# Designing a minibinder against interleukin-15

Our target was interleukin-15 isoform X1 from Hylinae.

Target sequence: MNLWIMFILSIISLQNFACNQVFAESQKWKAIKKDLDTLEQASKGSIWDIRRSKYWARNYKSDLSLYTAKIDDYTETCIQPIFYCYCAEIKVVLEEMKISGDEKEAKELGNRLDHMRANLPSKNKLPDGCKKCEEYEEKSFNEFIDSFKTLAQKMNS

Starting binder sequence: SEELEEKIASEQQVASRLAAKAKKAQRELDELPDGDDEEEEEIRAKLQRLMLAYGSVMEELRAM

Here is the predicted structure of the unmutated complex.
């Protein structure tokens, strides 16, 4: 009876499963960053990604100001509530995009954000020392998107 | 059931933010000096988009 071998093989299998889950989540954060970059380029009228910008720029131009945290706010305790704040803020923009005719792209980004939000730990209470979403300064769409891309990169670390 | 409750809460939060941004746009319009027709038109267009988006979210919530 090789119970030790079976135990070791079980541990190796669990480690491989955990590594695969980390890689899959990293790819989803990278996809979110790519979508945010495309939104930023479309809002600036950039020609760097004409094929992608063609779909977004056809029907969209954001003039909303959005609650935006500063990089100093991205503490380990508060970064998760800030992500929830940013998800709610960008969904306002996504609703405008749906009305403007970019429904498919808006739904795809919304679904990715919902997935990442659902995979995070419990979010029942705002931790002490963290601001409510409405307490952050409202900034331009481009400033907000740049901040969100930074946050997504930190969530992927 | 727990997933549906979270989705409802998320959509309620989006509706609340749309309403707040629409109220802000309405105040901007009310406080705008006479004679700035281009800025007035821009604010009215923003308010219209926000109100349409709000209506869409509220319809989705009623369907849940």
């Amino acid at each position: 009876m090789n119970l030790w071998i079976m135990f070791i093989l079980s541990i190796i299998s669990l480690q491989n499963f955990a590594c695969n889950q980390v890689f899959a989540e990293s790819q989803k954060w990278k996809a979110i960053k790519k979508d945010l970059d495309t939104l930023e380029q479309a809002s600036k009228g950039s020609i760097w990604d004409i094929r992608r910008s063609k779909y977004w720029a056809r029907n969209y131009k954001s003039d909303l100001s959005l609650y935006t945290a500063k990089i100093d706010d991205y503490t380990e305790t508060c970064i998760q509530p800030i992500f929830y704040c940013y998800c709610a803020e960008i969904k306002v923009v996504l609703e405008e995009m749906k009305i403007s005719g970019d429904e498919k792209e808006a739904k795809e980004l919304g679904n990715r954000l919902d997935h990442m939000r659902a995979n995070l730990p419990s979010k029942n209470k705002l931790p002490d020392g963290c601001k409510k979403c409405e307490e952050y300064e409202e900034k331009s769409f481009n400033e907000f998107i740049d901040s969100f891309k930074t946050l997504a990169q930190k969530m992927n670390s | 059931s727990e997933e549906l409750e979270e989705k409802i809460a998320s959509e309620q939060q989006v509706a609340s933010r749309l309403a707040a941004k629409a109220k802000k746009a309405q105040r901007e319009l009310d406080e705008l000096p006479d004679g700035d027709d281009e800025e007035e038109e821009e604010i009215r267009a923003k308010l219209q988009r926000l109100m349409l988006a709000y209506g869409s979210v509220m319809e989705e919530l009623r369907a849940m």

Nothing here was measured: every structure and every outcome is a computational prediction.

## 1. K46H/R49E

We began with K46H/R49E in the binder's second helix, and the predicted interface was less stable than that of the parent, meaning the best design so far. Binder K46 had rested against target D63 and L64, while R49 formed salt bridges with target D63 and E96. Now the histidine hydrogen-bonded to E96, the glutamate turned to target R58 and I99, and the binder shifted. Removing positive charge beside acidic residues probably hurt, and we kept the starting design.

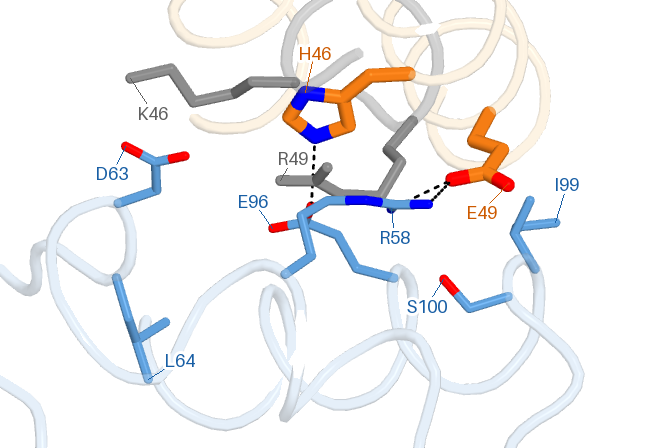
K46H/R49E near target R58, D63 and E96, with old side chains in gray, new ones in orange and target residues in blue. The close-ups each come from a single predicted structure, whose polar contacts are dashed; the text follows the consensus of the predictions, so the two can differ.

## 2. R17A

The R17A variant, altered in the first helix, was predicted to perform better than the parent. The arginine had lain against target A88, E89 and C133, forming a salt bridge with E89, whereas alanine only grazed that surface. However, binder E6 gained a salt bridge with target R117, and binder S10 settled against the same residue. Perhaps the smaller side chain let the helix seat more comfortably. This variant became the parent.

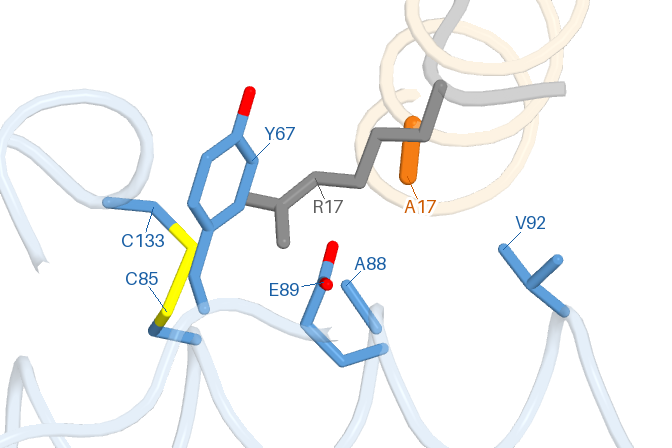
R17A with target A88, E89, V92 and C133.

## 3. K46R

K46R, in the second helix, weakened predicted binding. Lysine had touched target D63 and L64 and hydrogen-bonded to the D63 backbone, but arginine hardly reached D63. Since the charge was unchanged, the shape of the side chain seemed to matter. We kept lysine.

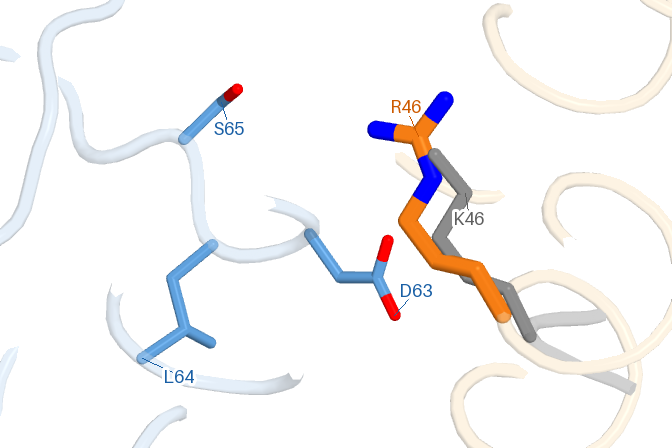
K46R beside target D63, L64 and S65.

## 4. K46A/M64R

Computed binding after K46A/M64R was far worse than the parent's. Alanine removed the side chain that had reached target D63 and L64, while binder M64, at the end of the chain, had had no regular partner. The variant could not be placed reliably on the target, so there were no new contacts to explain the loss.

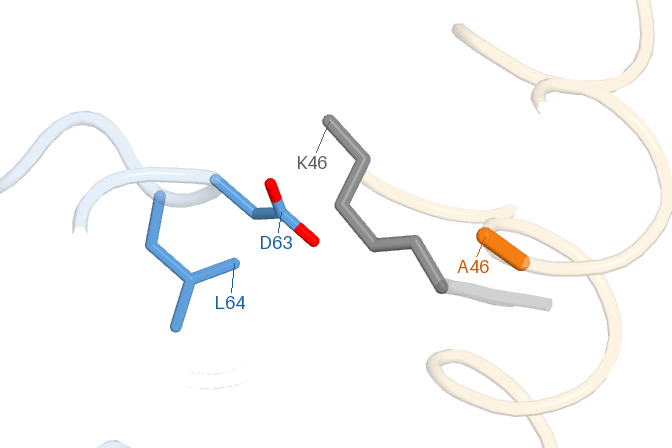
K46A near target D63 and L64, with the variant laid onto the parent's pose.

## 5. V14R/R49Q

With V14R/R49Q, one replacement in each helix, predicted binding suffered badly. Binder V14 had leaned on target K91, and binder R49 had engaged target N59, D63 and E96. An arginine beside K91 might be repelled, and glutamine cannot form salt bridges. Both ideas remained conjecture, because no trustworthy arrangement of the complex emerged.

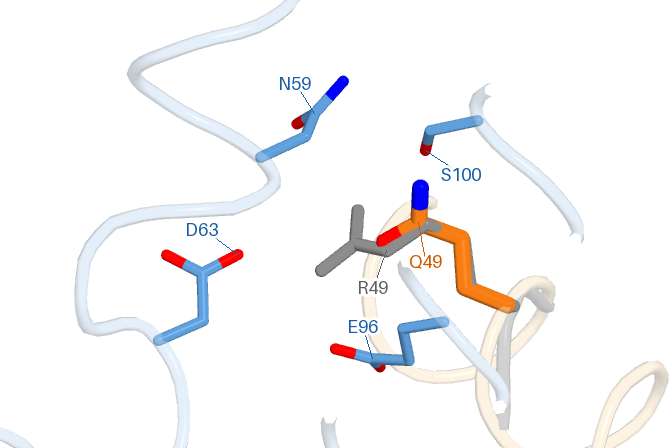
R49Q near target N59, D63 and E96, with the variant superimposed on the parent's pose.

## 6. Q13Y/K46E

In the Q13Y/K46E variant, the modelled association with the target was much weaker than in the parent. Binder Q13, in the first helix, had touched target A88 and hydrogen-bonded to target R117; tyrosine lay against target Y84 instead. Glutamate at binder position 46 found no lasting partner, and binder E6 and S10 lost contacts with R117. Either replacement could have been responsible.

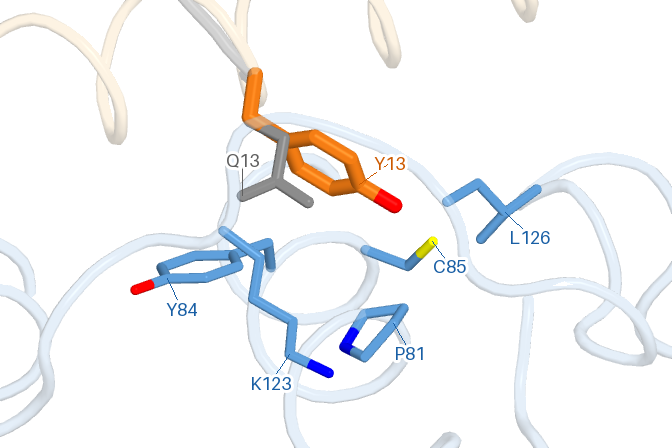
Q13Y near target Y84 and C85, with the old binder laid onto the new pose.

## 7. Q13Y

After Q13Y alone, the interface was predicted to be far less stable than the parent's. Tyrosine still touched target A88, but the hydrogen bond to target R117 disappeared, along with the contacts that binder E6 and S10 made there. A new salt bridge from binder E60 to target K98 evidently did not compensate. So tyrosine sufficed for a large loss, possibly because its ring fitted poorly where a slender polar side chain had been.

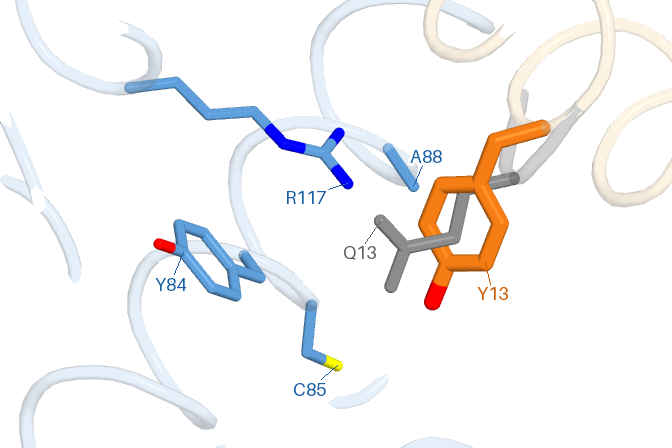
Q13Y with target Y84, A88 and R117.

## 8. A17F/L50M

The A17F/L50M variant performed far worse than the parent in the predictions. Phenylalanine spread across target Y67, A88, E89 and C133, while binder position 50, in the second helix, traded target L64 for a glancing contact with target E96. The binder also adopted a different pose. This fitted the idea that position 17 needed to be small, although methionine may have contributed.

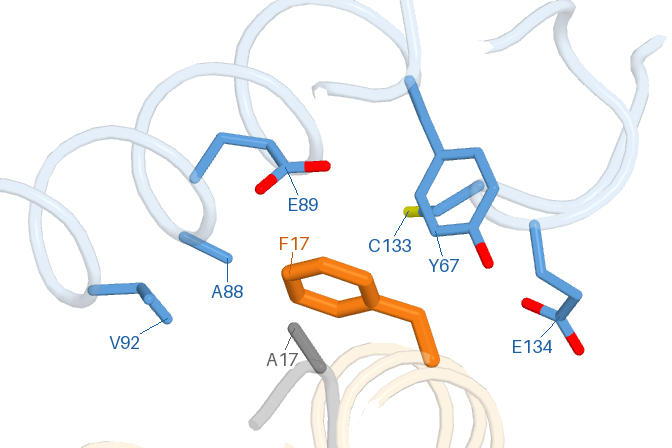
A17F among target Y67, A88, E89 and C133.

## 9. S10Y/R49F

S10Y/R49F weakened computed binding. In the first helix, serine's hydrogen bond to target K91 gave way to a tyrosine nestled among target Y84, C87, A88, K91, R117 and L120. At binder position 49, phenylalanine met target Y55 and I99 in place of arginine's polar partners, and the binder shifted. The added packing apparently could not repay the lost salt bridges and hydrogen bonds.

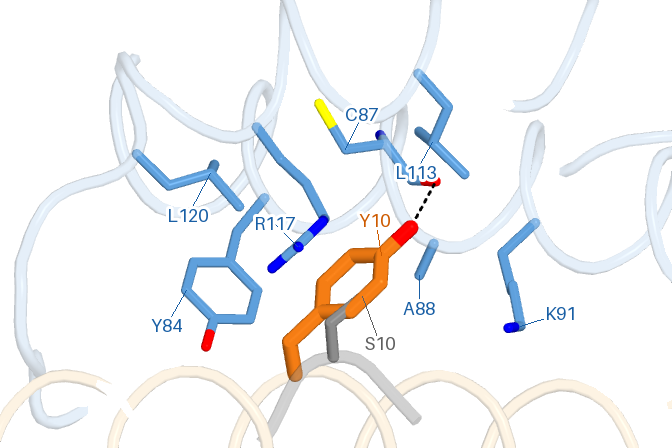
S10Y among target Y84, C87, K91, R117 and L120.

## 10. K46L

Binding after K46L was expected to be far worse than the parent's. Leucine cannot donate the side-chain hydrogen bond that lysine gave to the backbone of target D63, and it ended up against target Y55, with the binder docked differently. Lysine may therefore have helped to position the second helix.

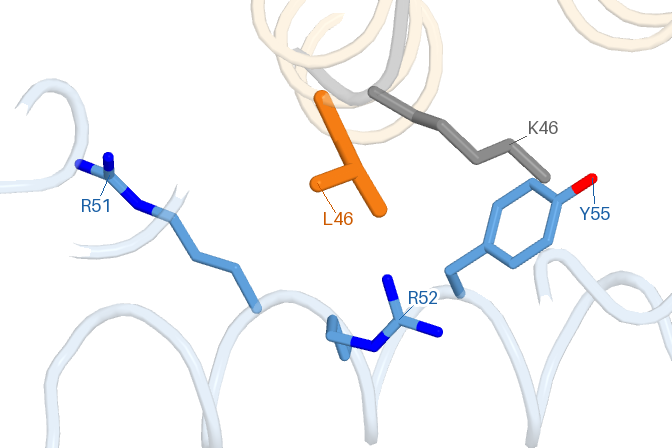
K46L near target R51, R52 and Y55, with the old binder laid onto the new pose.

## 11. S10K/Q13A

With S10K/Q13A, both in the first helix, modelled binding suffered heavily. Lysine stayed against target R117, a like charge, but lacked serine's hydrogen bond to target K91. Alanine kept none of glutamine's contacts. The salt bridges from binder E6 to target R117 and from binder E11 to target K91 also vanished. Repulsion and the missing glutamine were both plausible causes.

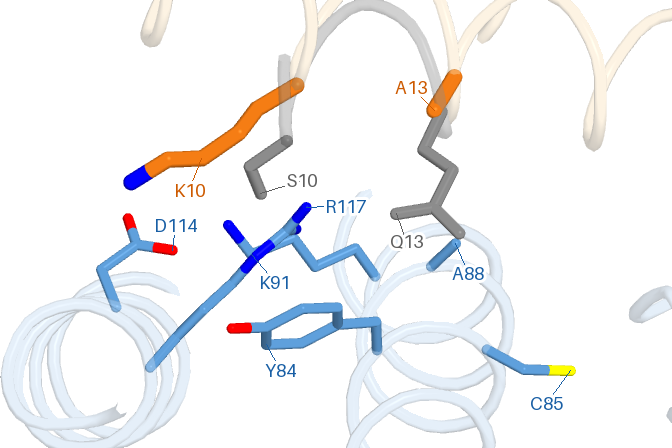
S10K/Q13A with target A88, K91 and R117.

## 12. Q13Y/V14I

In the Q13Y/V14I variant, the predicted hold on the target was much weaker than in the parent. Isoleucine rested on target K91 as valine had, while tyrosine again touched target A88 without bonding to target R117. Binder E11 also lost its salt bridge to K91. Because Q13Y alone had been so costly, we learned little about isoleucine except that it offered no rescue.

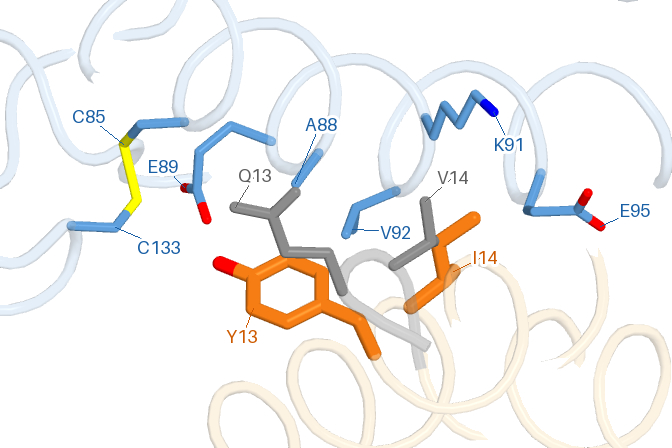
Q13Y/V14I with target A88, K91 and V92.

## 13. S56T

After S56T, in the second helix, the modelled interface was about as stable as before. Serine and threonine both merely brushed target E95, so the extra methyl group probably had little to act on. The parent still carried only R17A.

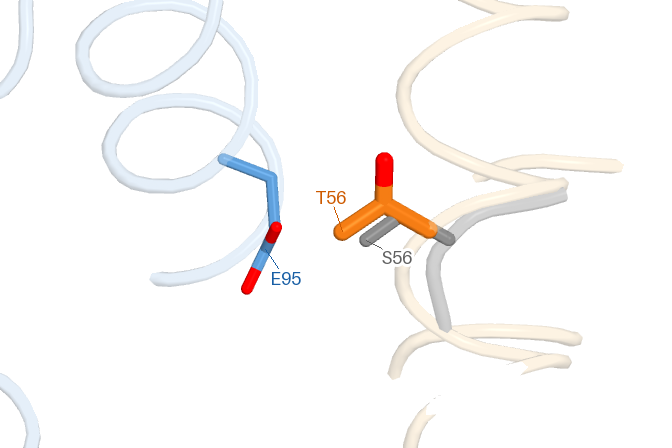
S56T beside target E95.

## 14. E38R

The E38R variant was predicted to perform roughly on par with the parent. Neither side chain at this second-helix position made a persistent contact with the target, which probably explained why even a charge reversal mattered so little. We did not carry it forward.

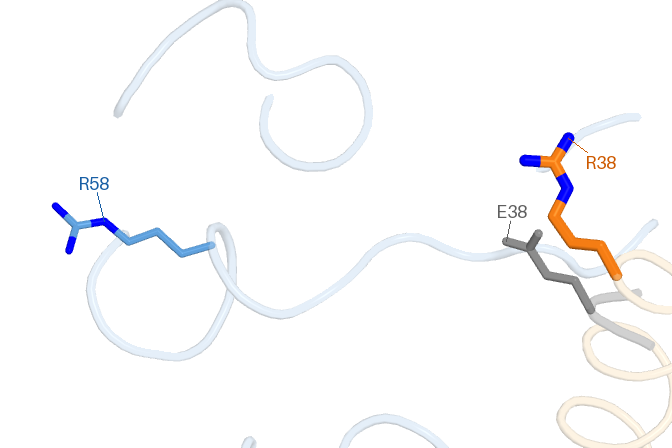
E38R shown with target R58.

## 15. Q13W/K21L

Q13W/K21L, in the first helix, greatly weakened predicted binding. Binder K21 had lain against target L64 and V92, hydrogen-bonded to the backbone of target S65 and formed a salt bridge with target E89. Leucine could not supply those polar interactions, and tryptophan put another large ring at binder position 13. The variant's placement was too uncertain to show what either did.

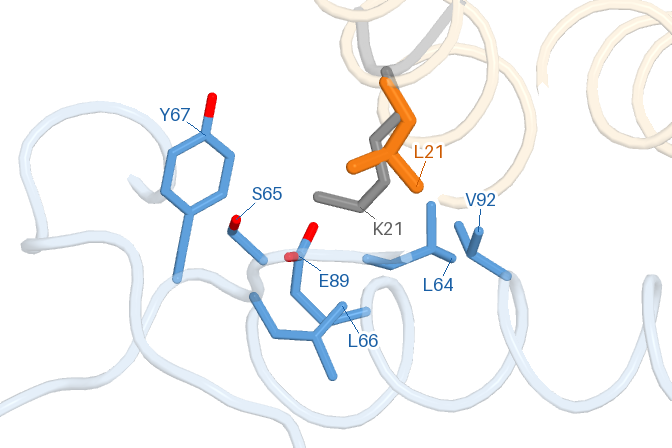
K21L near target S65, E89 and V92, with the variant laid onto the parent's pose.

## 16. S10E

Computed binding after S10E was about level with the parent's. Glutamate formed a salt bridge with target R117 and contacted target Y84, and as the binder shifted, its V14 reached target A88 and V92. Meanwhile, serine's hydrogen bond to target K91 was gone, and binder E6 let go of R117. Gains and losses seemed to cancel, and we kept serine.

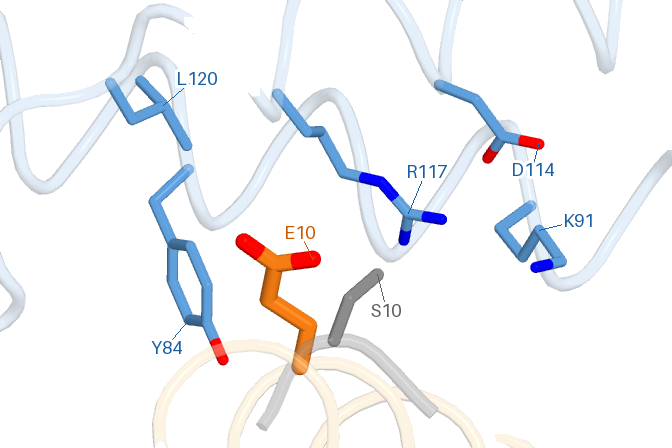
S10E with target Y84, K91 and R117.

## 17. R49M/L50V

With R49M/L50V, predicted binding suffered. Methionine lay against target L64, E96 and I99, but could not reproduce arginine's hydrogen bonds to target N59 or its salt bridges to target D63 and E96. The shorter valine scarcely reached L64. Lost charge pairing and looser packing could each have contributed.

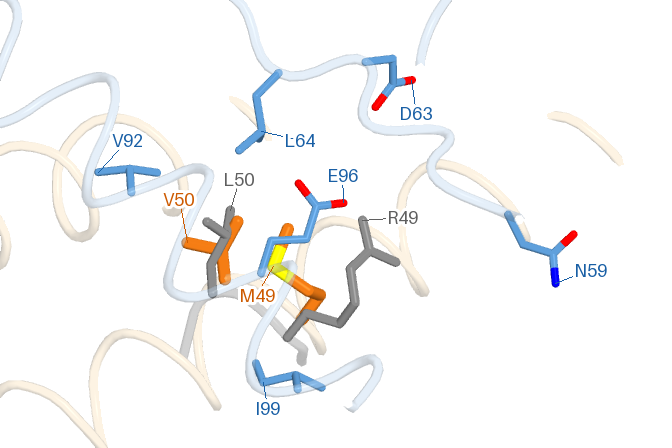
R49M/L50V with target D63, L64, E96 and I99.

## 18. R49H

In the R49H variant, the computed association was weaker than in the parent. Histidine only skimmed target I99, leaving target N59, D63 and E96 without the arginine that had engaged them. This variant isolated binder position 49, and it suggested that a short, mostly neutral side chain could not stand in for a long, positive one.

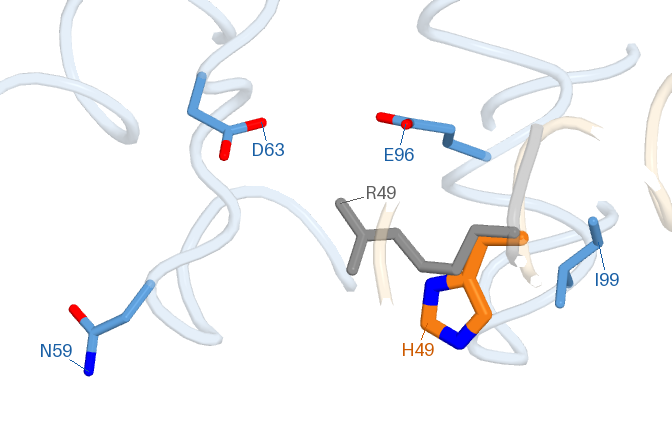
R49H with target N59, D63, E96 and I99.

## 19. E42R/L50H

After E42R/L50H, both in the second helix, the interface was predicted to be more stable than the parent's. Binder E42 had only grazed target R58, whereas arginine formed a salt bridge with target D63. Histidine exchanged leucine's contact with target L64 for a hydrogen bond to target E96. The binder shifted, its E6 moving from target R117 to S122 and its S10 switching hydrogen-bond partners from target K91 to R117. Both replacements plausibly suited this acidic patch, but neither was tried alone. We kept both.

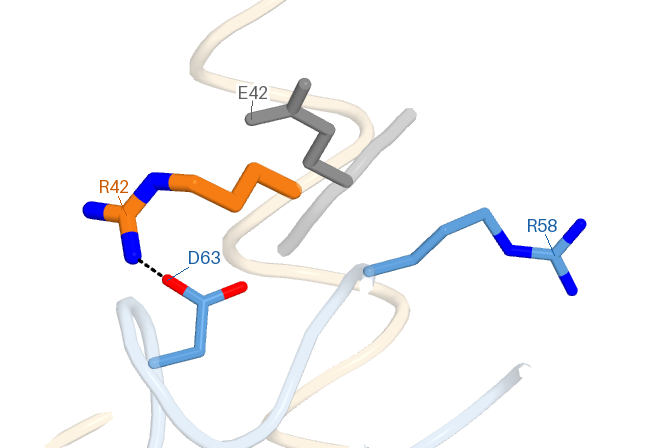
E42R with target R58 and D63.

## The final design and what the target favored

The best design was R17A/E42R/L50H. Its predicted binding was far better than that of the starting design, and its interface was modelled with confidence.

Final binder sequence: SEELEEKIASEQQVASALAAKAKKAQRELDELPDGDDEEEERIRAKLQRHMLAYGSVMEELRAM

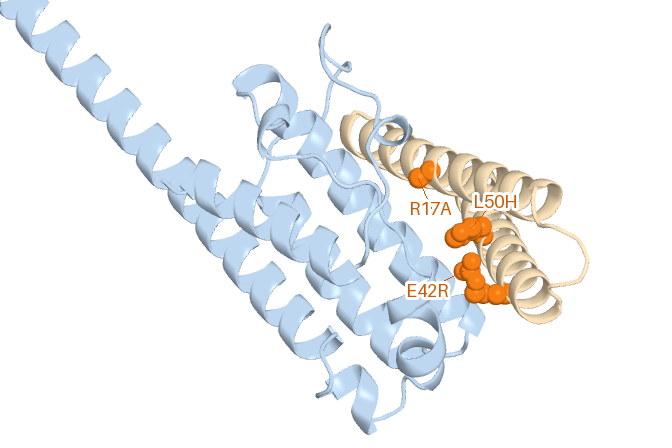
The whole final complex, with the target in pale blue, the binder in pale orange and the side chains that differ from the start as orange spheres.

So what did this target want? Along the binder's first helix, the predictions favored a small residue at position 17 and glutamine at 13, which finally touched target A88 and hydrogen-bonded to target K123. Position 10 accepted serine or glutamate facing target R117. Binder V14 and L18 provided nonpolar packing around target V92. Salt bridges flanked them, from binder E11 to target K91, binder K21 to target E89 and E138, and binder K24 to E138. For these packing and flanking residues the evidence was mainly structural, since none was replaced alone.

Along the second helix, the predictions favored positive charges and hydrogen-bonding groups facing the target's acidic residues: binder R42 against target D63, and binder R49 and H50 against target E96. Binder L52 and V57 added packing against target I99 and E95. Lysine was also preferred at position 46, although it was not among the final design's main contacts.

The predictions argued against bulk at binder position 17, aromatic rings at 13, and giving up K46 or R49, while the replacements tried at 38 and 56 made little difference. Overall, they favored compact side chains where the first helix met the target, with complementary charges around them, over larger hydrophobic residues that simply touched more surface.